Shaping a nanobody to a RimI-like acetylase

This site poses a problem of mixed chemistry: glutamates cluster along a helix and a loop, while the neighbouring strands interleave both charges with aromatic and aliphatic side chains. A binder has to cover the greasy patches without burying a charge that has no partner. The target is a ribosomal protein S18 acetylase RimI-like enzyme from Betaproteobacteria, and the binder is a nanobody.

Target sequence: MSPSVDELLALDVLTLREHTERAGDAFDVYEHRAKLCESLEINEVCSVRRDGKLVAYAMLRPEAEACWFVGAFGTHPLHRTYTVVNELFGEIATLATERGIGELRSHVYRTNRLSIAFHRKLGFRVTRENDKGFEFFITLDELATRPAVRRTIARATSRLE

Starting nanobody: QVQLAETGGGLVQPGGARTLSCAASESILRFYARGWYRQAPGKPRELVAEITYRGTTTYGDSLKGRFTISRDNAANTVNLQMNNLAPEDTALYYCNARTKTPIFERHYWGQGTQVTVSS

Backbone model:
């Protein structure tokens, strides 16, 4: 079930407002909602719910043939668990099978150490780097060989049979 | 890959006009900007014109007033109207699309179409 723009905004306010306020800035909810509306027009959304509540999501869009770009990957701070993250990967694996996704690309700010560590743990390679951040890349075949991901992808593929 | 197909090149007399057109296999909304670059023999590739997804246009420094970029979102095309052409406009003209995040850009290119201005 695809999340609404308001559900996505509510999650982003929880994650982004906290970080923005710690940095001394105001989070502009109106501008962010407009960006989400635009994003929903061009992205596929994978999501995880707990008791009907959106607790994680990812946005993916095609970039070139079998290569897709991960434009967003967010988890509710109180539900950022191994189980929720693995379920989100299961949803991504299902989408990948349905759309023929073979490769993923993403961009990560240099200051986002958690995301950098996460990408490296999953086996993403850095393909570009500048003073602002990194471009990460992985094939779905490579991702599927990771112990943390292999069982999740196999389950998603079996469900589509 | 993203497929960009240029049409409209060819031989034109000085002072003449030409319209280049570029069709794309992907929705224009997936790209930050679409546009045209050109490369004359022995010179670097340079921006001719671009139009963003919001409709903002940018032109190369010496090209304002002679060249006009426009788009047709329904046809998924971007067009370059070139007027008052001179021999120095002779070049290979490339259709371009680019994606942009706060960190990186990525460019996609067509094969190019030759415009030759000669008497």
């Amino acid at each position: 079930m695809s999340p609404s723009v308001d559900e996505l905004l509510a999650l982003d306010v929880l994650t982004l407002r906290e970080h923005t306020e710690r940095a001394g800035d105001a989070f502009d909810v109106y501008e962010h909602r407009a960006k989400l509306c635009e994003s929903l027009e061009i992205n596929e959304v994978c999501s995880v719910r707990r008791d009907g509540k959106l607790v994680a999501y990812a946005m993916l869009r095609p970039e070139a043939e079998a290569c897709w770009f991960v434009g967003a990957f967010g988890t509710h701070p109180l539900h950022r668990t191994y189980t929720v993250v693995n379920e989100l990967f299961g949803e991504i694996a299902t989408l990948a099978t349905e759309r023929g996704i073979g490769e993923l690309r993403s961009h990560v700010y240099r200051t986002n150490r958690l995301s950098i560590a996460f990408h490296r743990k999953l086996g993403f390679r850095v393909t570009r780097e500048n003073d602002k951040g990194f471009e990460f890349f992985i094939t779905l075949d490579e991702l599927a060989t990771r112990p943390a991901v292999r069982r999740t992808i196999a389950r998603a593929t079996s469900r589509l049979e | 890959q993203v497929q960009l197909a240029e049409t409209g090149g060819g031989l034109v007399q000085p002072g003449g006009a030409r319209t280049l057109s570029c069709a794309a296999s992907e929705s224009i909304l997936r790209f930050y900007a679409r546009g045209w670059y050109r490369q004359a023999p022995g010179k670097p590739r340079e921006l001719v014109a671009e139009i963003t997804y919001r409709g903002t246009t940018t032109y190369g420094d010496s090209l304002k007033g002679r060249f006009t970029i426009s788009r047709d979102n329904a046809a998924n095309t971007v067009n370059l109207q070139m007027n008052n052409l001179a021999p120095e406009d002779t070049a290979l003209y490339y259709c371009n699309a680019r994606t942009k995040t706060p960190i990186f850009e990525r460019h996609y290119w067509g094969q190019g179409t030759q415009v030759t201005v000669s008497s």

Every structure and every change in binding here comes from computation, with nothing measured at the bench. Residues are numbered sequentially along each chain, without an antibody numbering scheme. Each mutant is made from, and compared with, the template, meaning the best nanobody so far.

1. Briefly, what does R106→Y do to predicted binding? It impairs it. In the template, this CDR3 arginine forms a salt bridge with the target's E135, despite lying near the target's positive R105 and R128. The mutant cannot be placed reliably, which suggests that the bridge is worth more than relief from that repulsion.

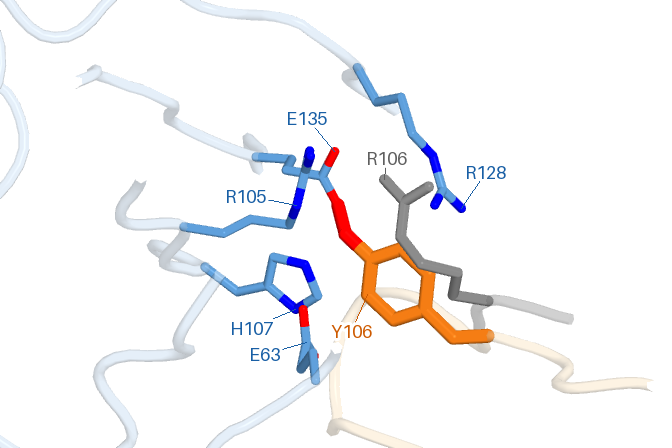
R106→Y near the target's R105, R128 and E135, with the old side chain gray, the new one orange and target residues blue. Here and below, any dashes link polar atoms that lie close in one sampled model; the discussion ignores those that don't recur across predictions.

2. Do R30→Y and I103→E hurt predicted binding? Yes, badly, and no convincing complex emerges. R30 in CDR1 rests on the target's I42 and P62, while I103 in CDR3 nestles against its H107, V108, Y109, K132 and G133. Burying a carboxylate there could be costly, but this pair does not separate the two mutations.

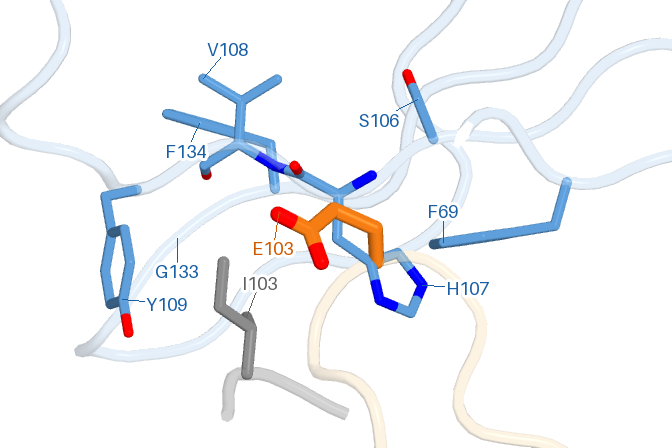
I103→E, laid onto the template's pose, near the target's H107, V108 and Y109.

3. Does the I103→L mutant lose predicted affinity? No, it gains affinity and becomes the template. Leucine touches the same target residues and keeps the backbone hydrogen bond to the target's N130. The contacts do not explain the gain; perhaps branching farther from the backbone lets the side chain settle more comfortably.

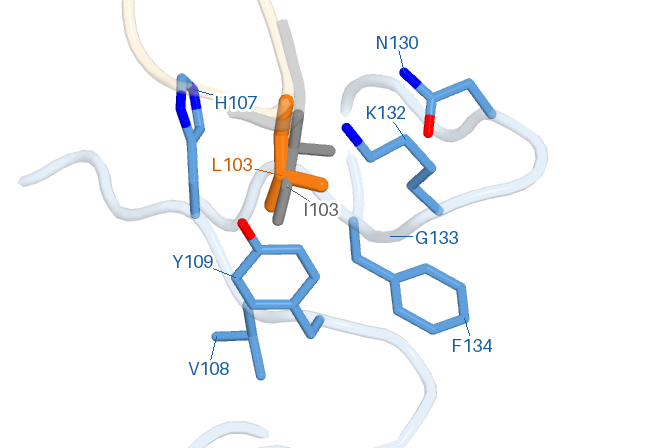
I103→L among the target's H107, V108, Y109 and K132.

4. Are R30→I, L103→S and F104→D predicted to strengthen or weaken binding? They weaken it greatly, leaving no dependable pose. The template's R30 touches the target's I42, and F104, beside L103, lies against the target's H107, R128 to N130 and G133 to E135. Stripping hydrophobic bulk from both CDR3 positions is a plausible cause, though the individual costs are unknown.

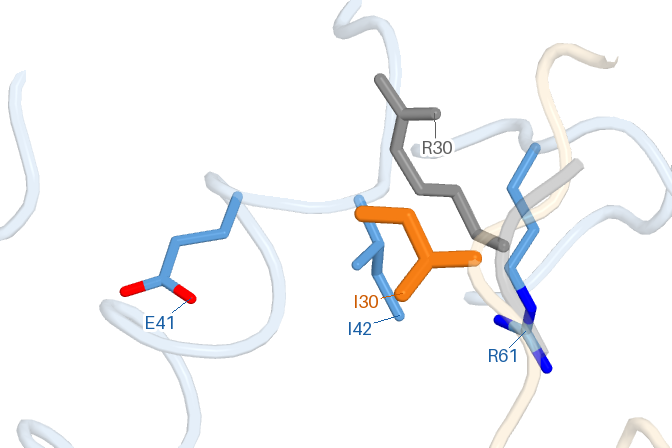
R30→I, laid onto the template's pose, near the target's E41, I42 and R61.

5. What is the predicted effect of F104→M on binding? It is severely impaired, and the binding mode becomes uncertain. Methionine is still hydrophobic, so greasiness alone seems insufficient. A flexible chain probably cannot replace the flat ring that sits among the target's H107, R128 and F134.

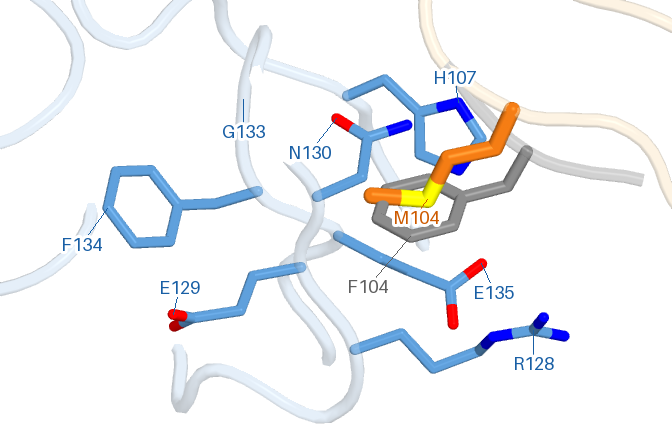
F104→M beside the target's H107, R128, F134 and E135.

6. Does R106→Y hurt predicted binding now that the template carries L103? Yes, heavily. Tyrosine again offers no positive charge to the target's E135, and again no reliable arrangement is found. The leucine evidently does not make this arginine dispensable.

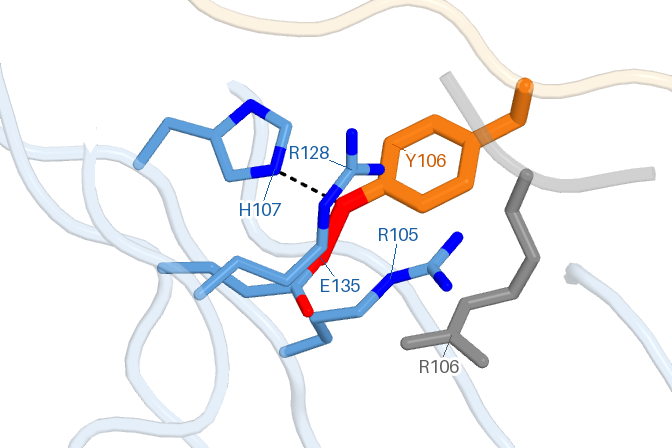
R106→Y near the target's R105, H107, R128 and E135.

7. Does the mutant with S27→Y, L103→Y and Y108→R lose predicted affinity? Yes, a great deal, and its position on the target is unresolved. In the template, S27 in CDR1 has no steady partner, and Y108 in CDR3 only grazes the target's E63 and A64. Tyrosine may be too large for the space L103 fills, but the other mutations could contribute.

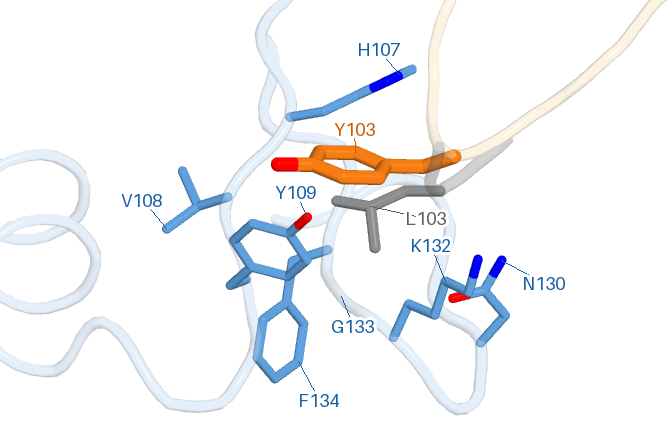
L103→Y beside the target's H107, Y109, N130 and K132.

8. Is R30→Y predicted to strengthen or weaken binding? Neither; it stays about the same, and the template keeps its arginine. Both side chains lean on the target's I42, so either a ring or arginine's aliphatic stem appears to serve. This points to I103→E as the likelier cause of the loss in mutant 2.

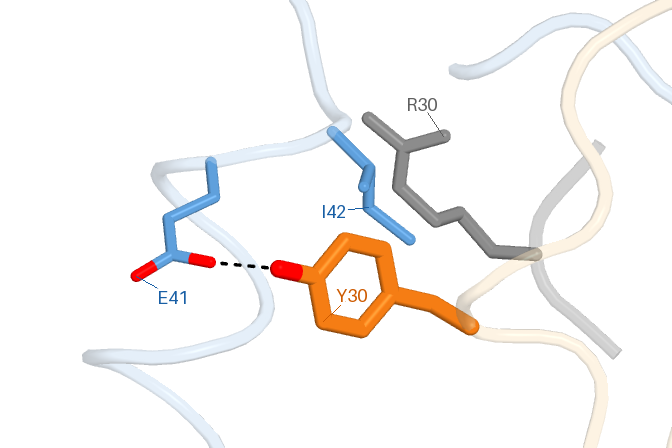
R30→Y near the target's E41 and I42, with the template laid onto the mutant's pose.

9. In short, how do R106→Y and Y108→F affect predicted binding? They impair it sharply, with no trustworthy pose. The pair removes the salt bridge to the target's E135 and the hydroxyl of a ring that brushes its E63 and A64. R106→Y alone already causes a large loss, so little can be inferred about Y108→F.

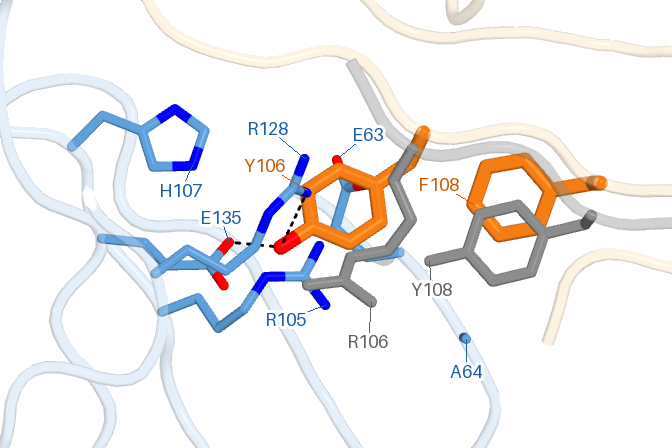
R106→Y and Y108→F with the target's E63, A64, R105 and E135.

10. Do R30→Y, Y53→R and T101→S hurt predicted binding? No, they help, and all three enter the template. In CDR2, Y53's hydrogen bond to the target's E38 gives way to an R53 salt bridge with its E41 and contact with its I42, while the binder's R54 loses its bridge to E38. Y30 covers the target's I42 and P62. S101 in CDR3 keeps threonine's hydrogen bond to the target's H107 but leaves its F69, and the binder's F31 and T99 now engage the target's E63. Arginine suits the acidic helix, although no mutant isolates its share of the gain.

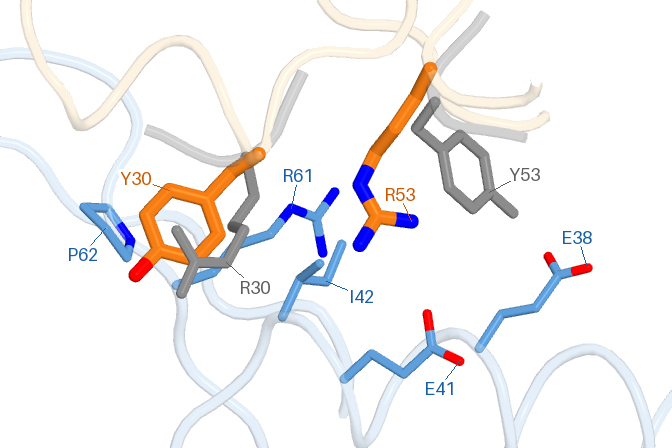
R30→Y and Y53→R beside the target's E38, E41, I42 and P62.

11. Does the mutant with S27→T and S101→E lose predicted affinity? Yes, a large amount. Position 27 loses its faint contact with the target's E63. E101 gains a salt bridge with the target's R61 and touches its F69, but gives up the serine's hydrogen bond to H107 and brings negative charge close to E63. The binder's T99 also lets go of E63. Repulsion may outweigh the new bridge, though the two mutations are not separated.

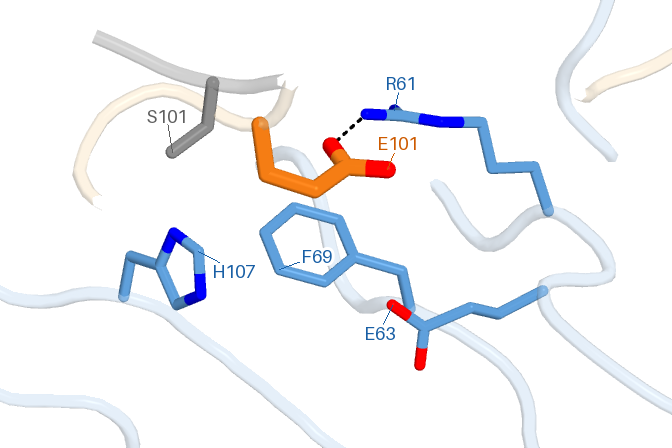
S101→E among the target's R61, E63, F69 and H107.

12. Is L103→D predicted to strengthen or weaken binding? It weakens it drastically, and the nanobody has no well-defined placement. Aspartate is short and strongly hydrated, probably a poor substitute for leucine against the target's V108 and Y109. The target's nearby K132 apparently cannot compensate.

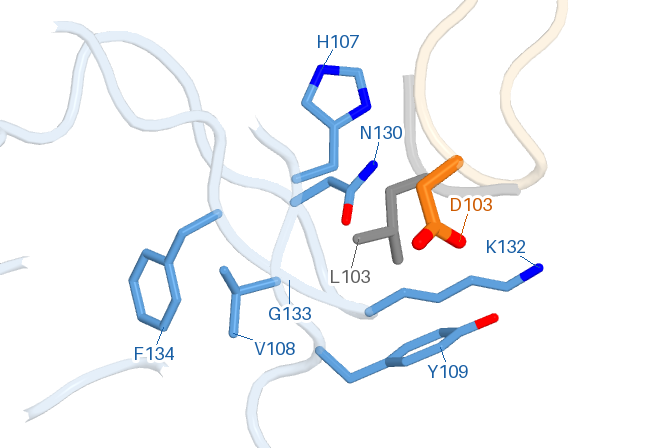
L103→D near the target's V108, Y109 and K132.

13. What do S27→T, R53→Q and F104→Y do to predicted binding? They impair it severely, and no clear pose remains. They alter a residue that skims the target's E63, remove the charge paired with its E41, and add a hydroxyl to the ring beside its H107 and F134. This mutant alone cannot apportion the loss.

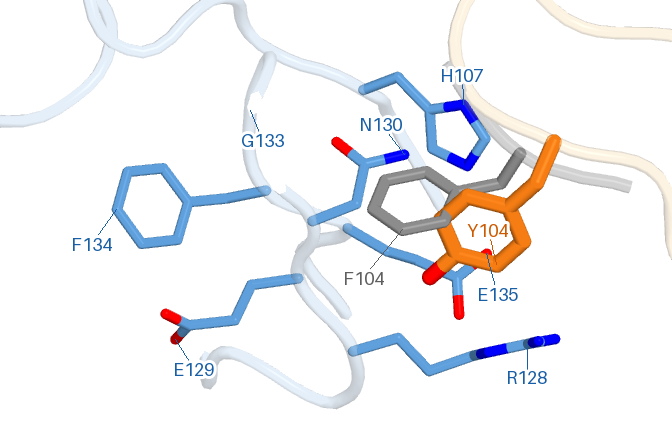
F104→Y beside the target's H107, R128 and F134.

14. Do F104→L and Y108→F hurt predicted binding? Yes, greatly. L104 reaches most of phenylalanine's partners but misses the target's G133, and F108 loses the tyrosine's contact with the target's A64. The binder's V2 also leaves A64, its T99 loses the hydrogen bond to E63, and its E26 approaches the target's like-charged E65. Either mutation could be responsible; touching similar residues need not mean fitting equally well.

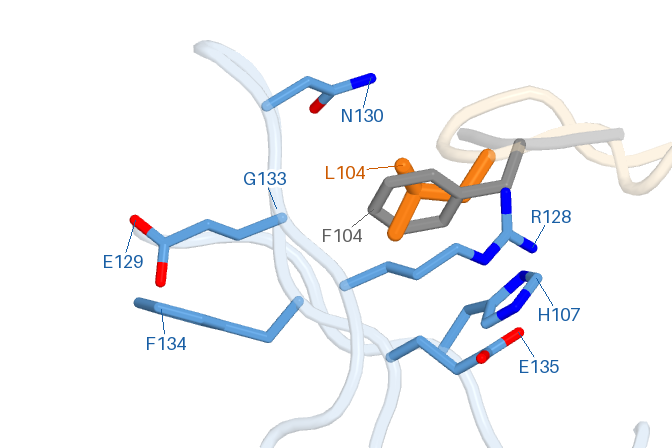
F104→L among the target's H107, R128, G133 and F134.

15. Does the mutant with L103→V, E105→Y and Y108→D lose predicted affinity? Yes, substantially, and it cannot be positioned with any certainty. Valine shortens the side chain at 103, tyrosine replaces a CDR3 residue whose backbone hydrogen-bonds to the target's R128, and aspartate replaces a ring resting on the target's A64, in an acidic loop. Poorer filling and repulsion are both possible causes.

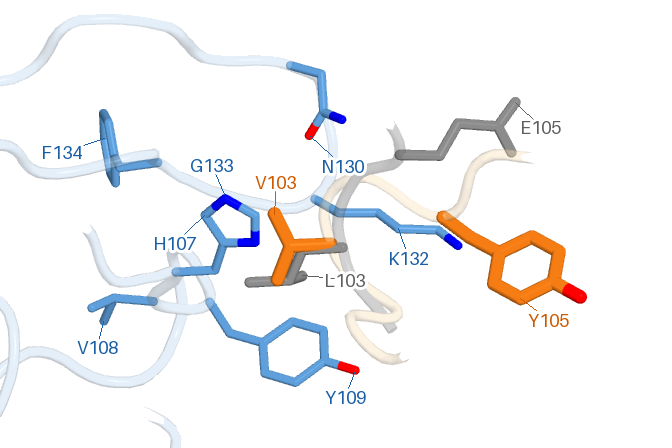
L103→V and E105→Y near the target's H107, V108, Y109 and N130.

16. Is F104→Y by itself predicted to strengthen or weaken binding? It weakens it greatly, yielding no credible complex. The only addition is a hydroxyl, so the space among the target's H107, R128 and F134 probably lacks either room or a partner for it. This mutation could by itself account for the loss in mutant 13.

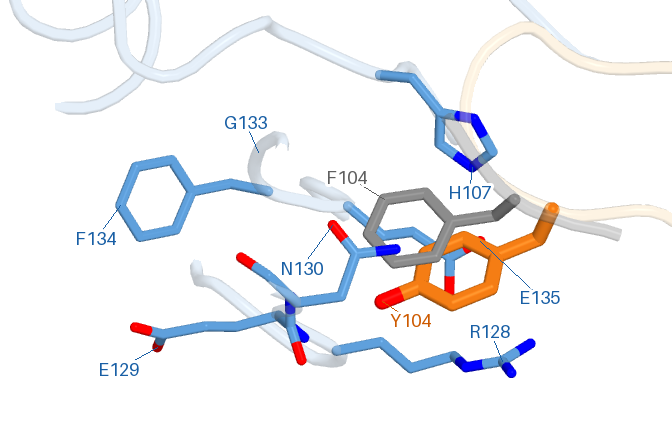
F104→Y among the target's H107, R128, F134 and E135.

17. Briefly, what do Y30→R and P102→A do to predicted binding? They improve it, and both join the template. R30 keeps the contacts with the target's I42 and P62, adding a hydrogen bond to the I42 backbone and a salt bridge with its E44, despite the target's nearby R99. The binder's R54 regains its bridge to the target's E38. In CDR3, A102, like proline, only grazes the target's Y109. The new polar contacts may explain the gain, but arginine and tyrosine were equivalent in mutant 8, so alanine may matter too, perhaps by relaxing the loop.

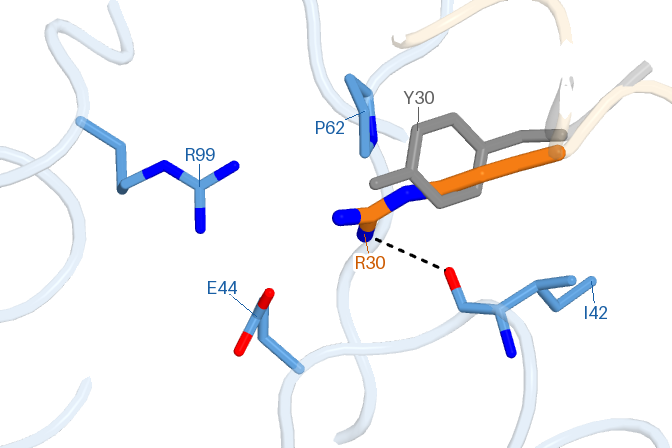
Y30→R among the target's I42, E44, P62 and R99.

18. Do F31→L and Y108→S hurt predicted binding? Yes, badly. Both of the template's rings lie against the target's E63, and Y108 also hydrogen-bonds to its R105. L31 meets the target's I42 instead, while S108 finds no steady partner. The binder's Y32 moves onto E63, but its R30 loses hold of I42 and its S27 leaves P62. The rings may jointly steady this edge of the interface.

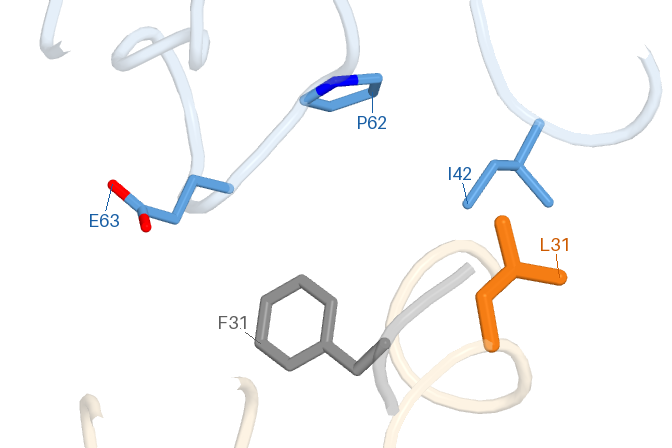
F31→L near the target's I42, P62 and E63.

The best design overall is mutant 17, which differs from the start by Y53→R, T101→S, P102→A and I103→L. It is predicted to bind far better than the starting nanobody, although its modelled interface is only moderately certain.

Final nanobody: QVQLAETGGGLVQPGGARTLSCAASESILRFYARGWYRQAPGKPRELVAEITRRGTTTYGDSLKGRFTISRDNAANTVNLQMNNLAPEDTALYYCNARTKSALFERHYWGQGTQVTVSS

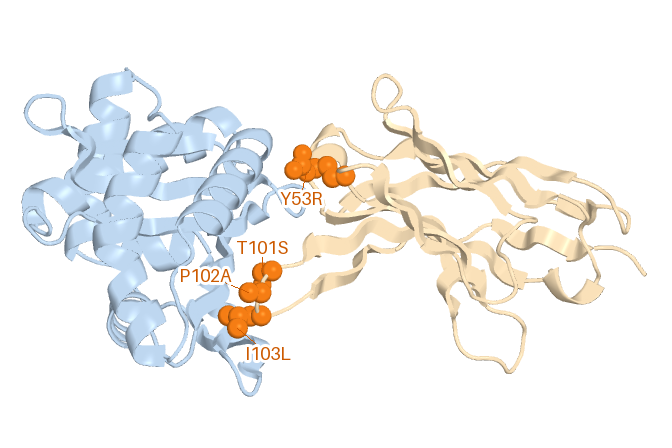
The whole final complex, with the target pale blue, the binder pale orange and side chains that differ from the start as orange spheres.

What does this target want from a binder? The predictions favor a closely fitted hydrophobic pair in CDR3: leucine at 103 against the target's H107, V108 and Y109, and phenylalanine at 104 among its H107, R128 and F134. Backbone hydrogen bonds from 103 and 105 to the target's N130 and R128 accompany this fit, and arginine at 106 pairs with its E135.

With less certainty, since the mutations come in groups, they favor arginines at 30 and 53, which join the binder's R54 in facing the target's E44, E41 and E38. They also favor a small hydroxyl side chain at 101 for the target's H107, and aromatic rings at 31 and 108 beside its E63.

The changes they disfavor are acidic residues at 103 and probably 101, tyrosine at 106, and every replacement tried at 104, even one as modest as an added hydroxyl.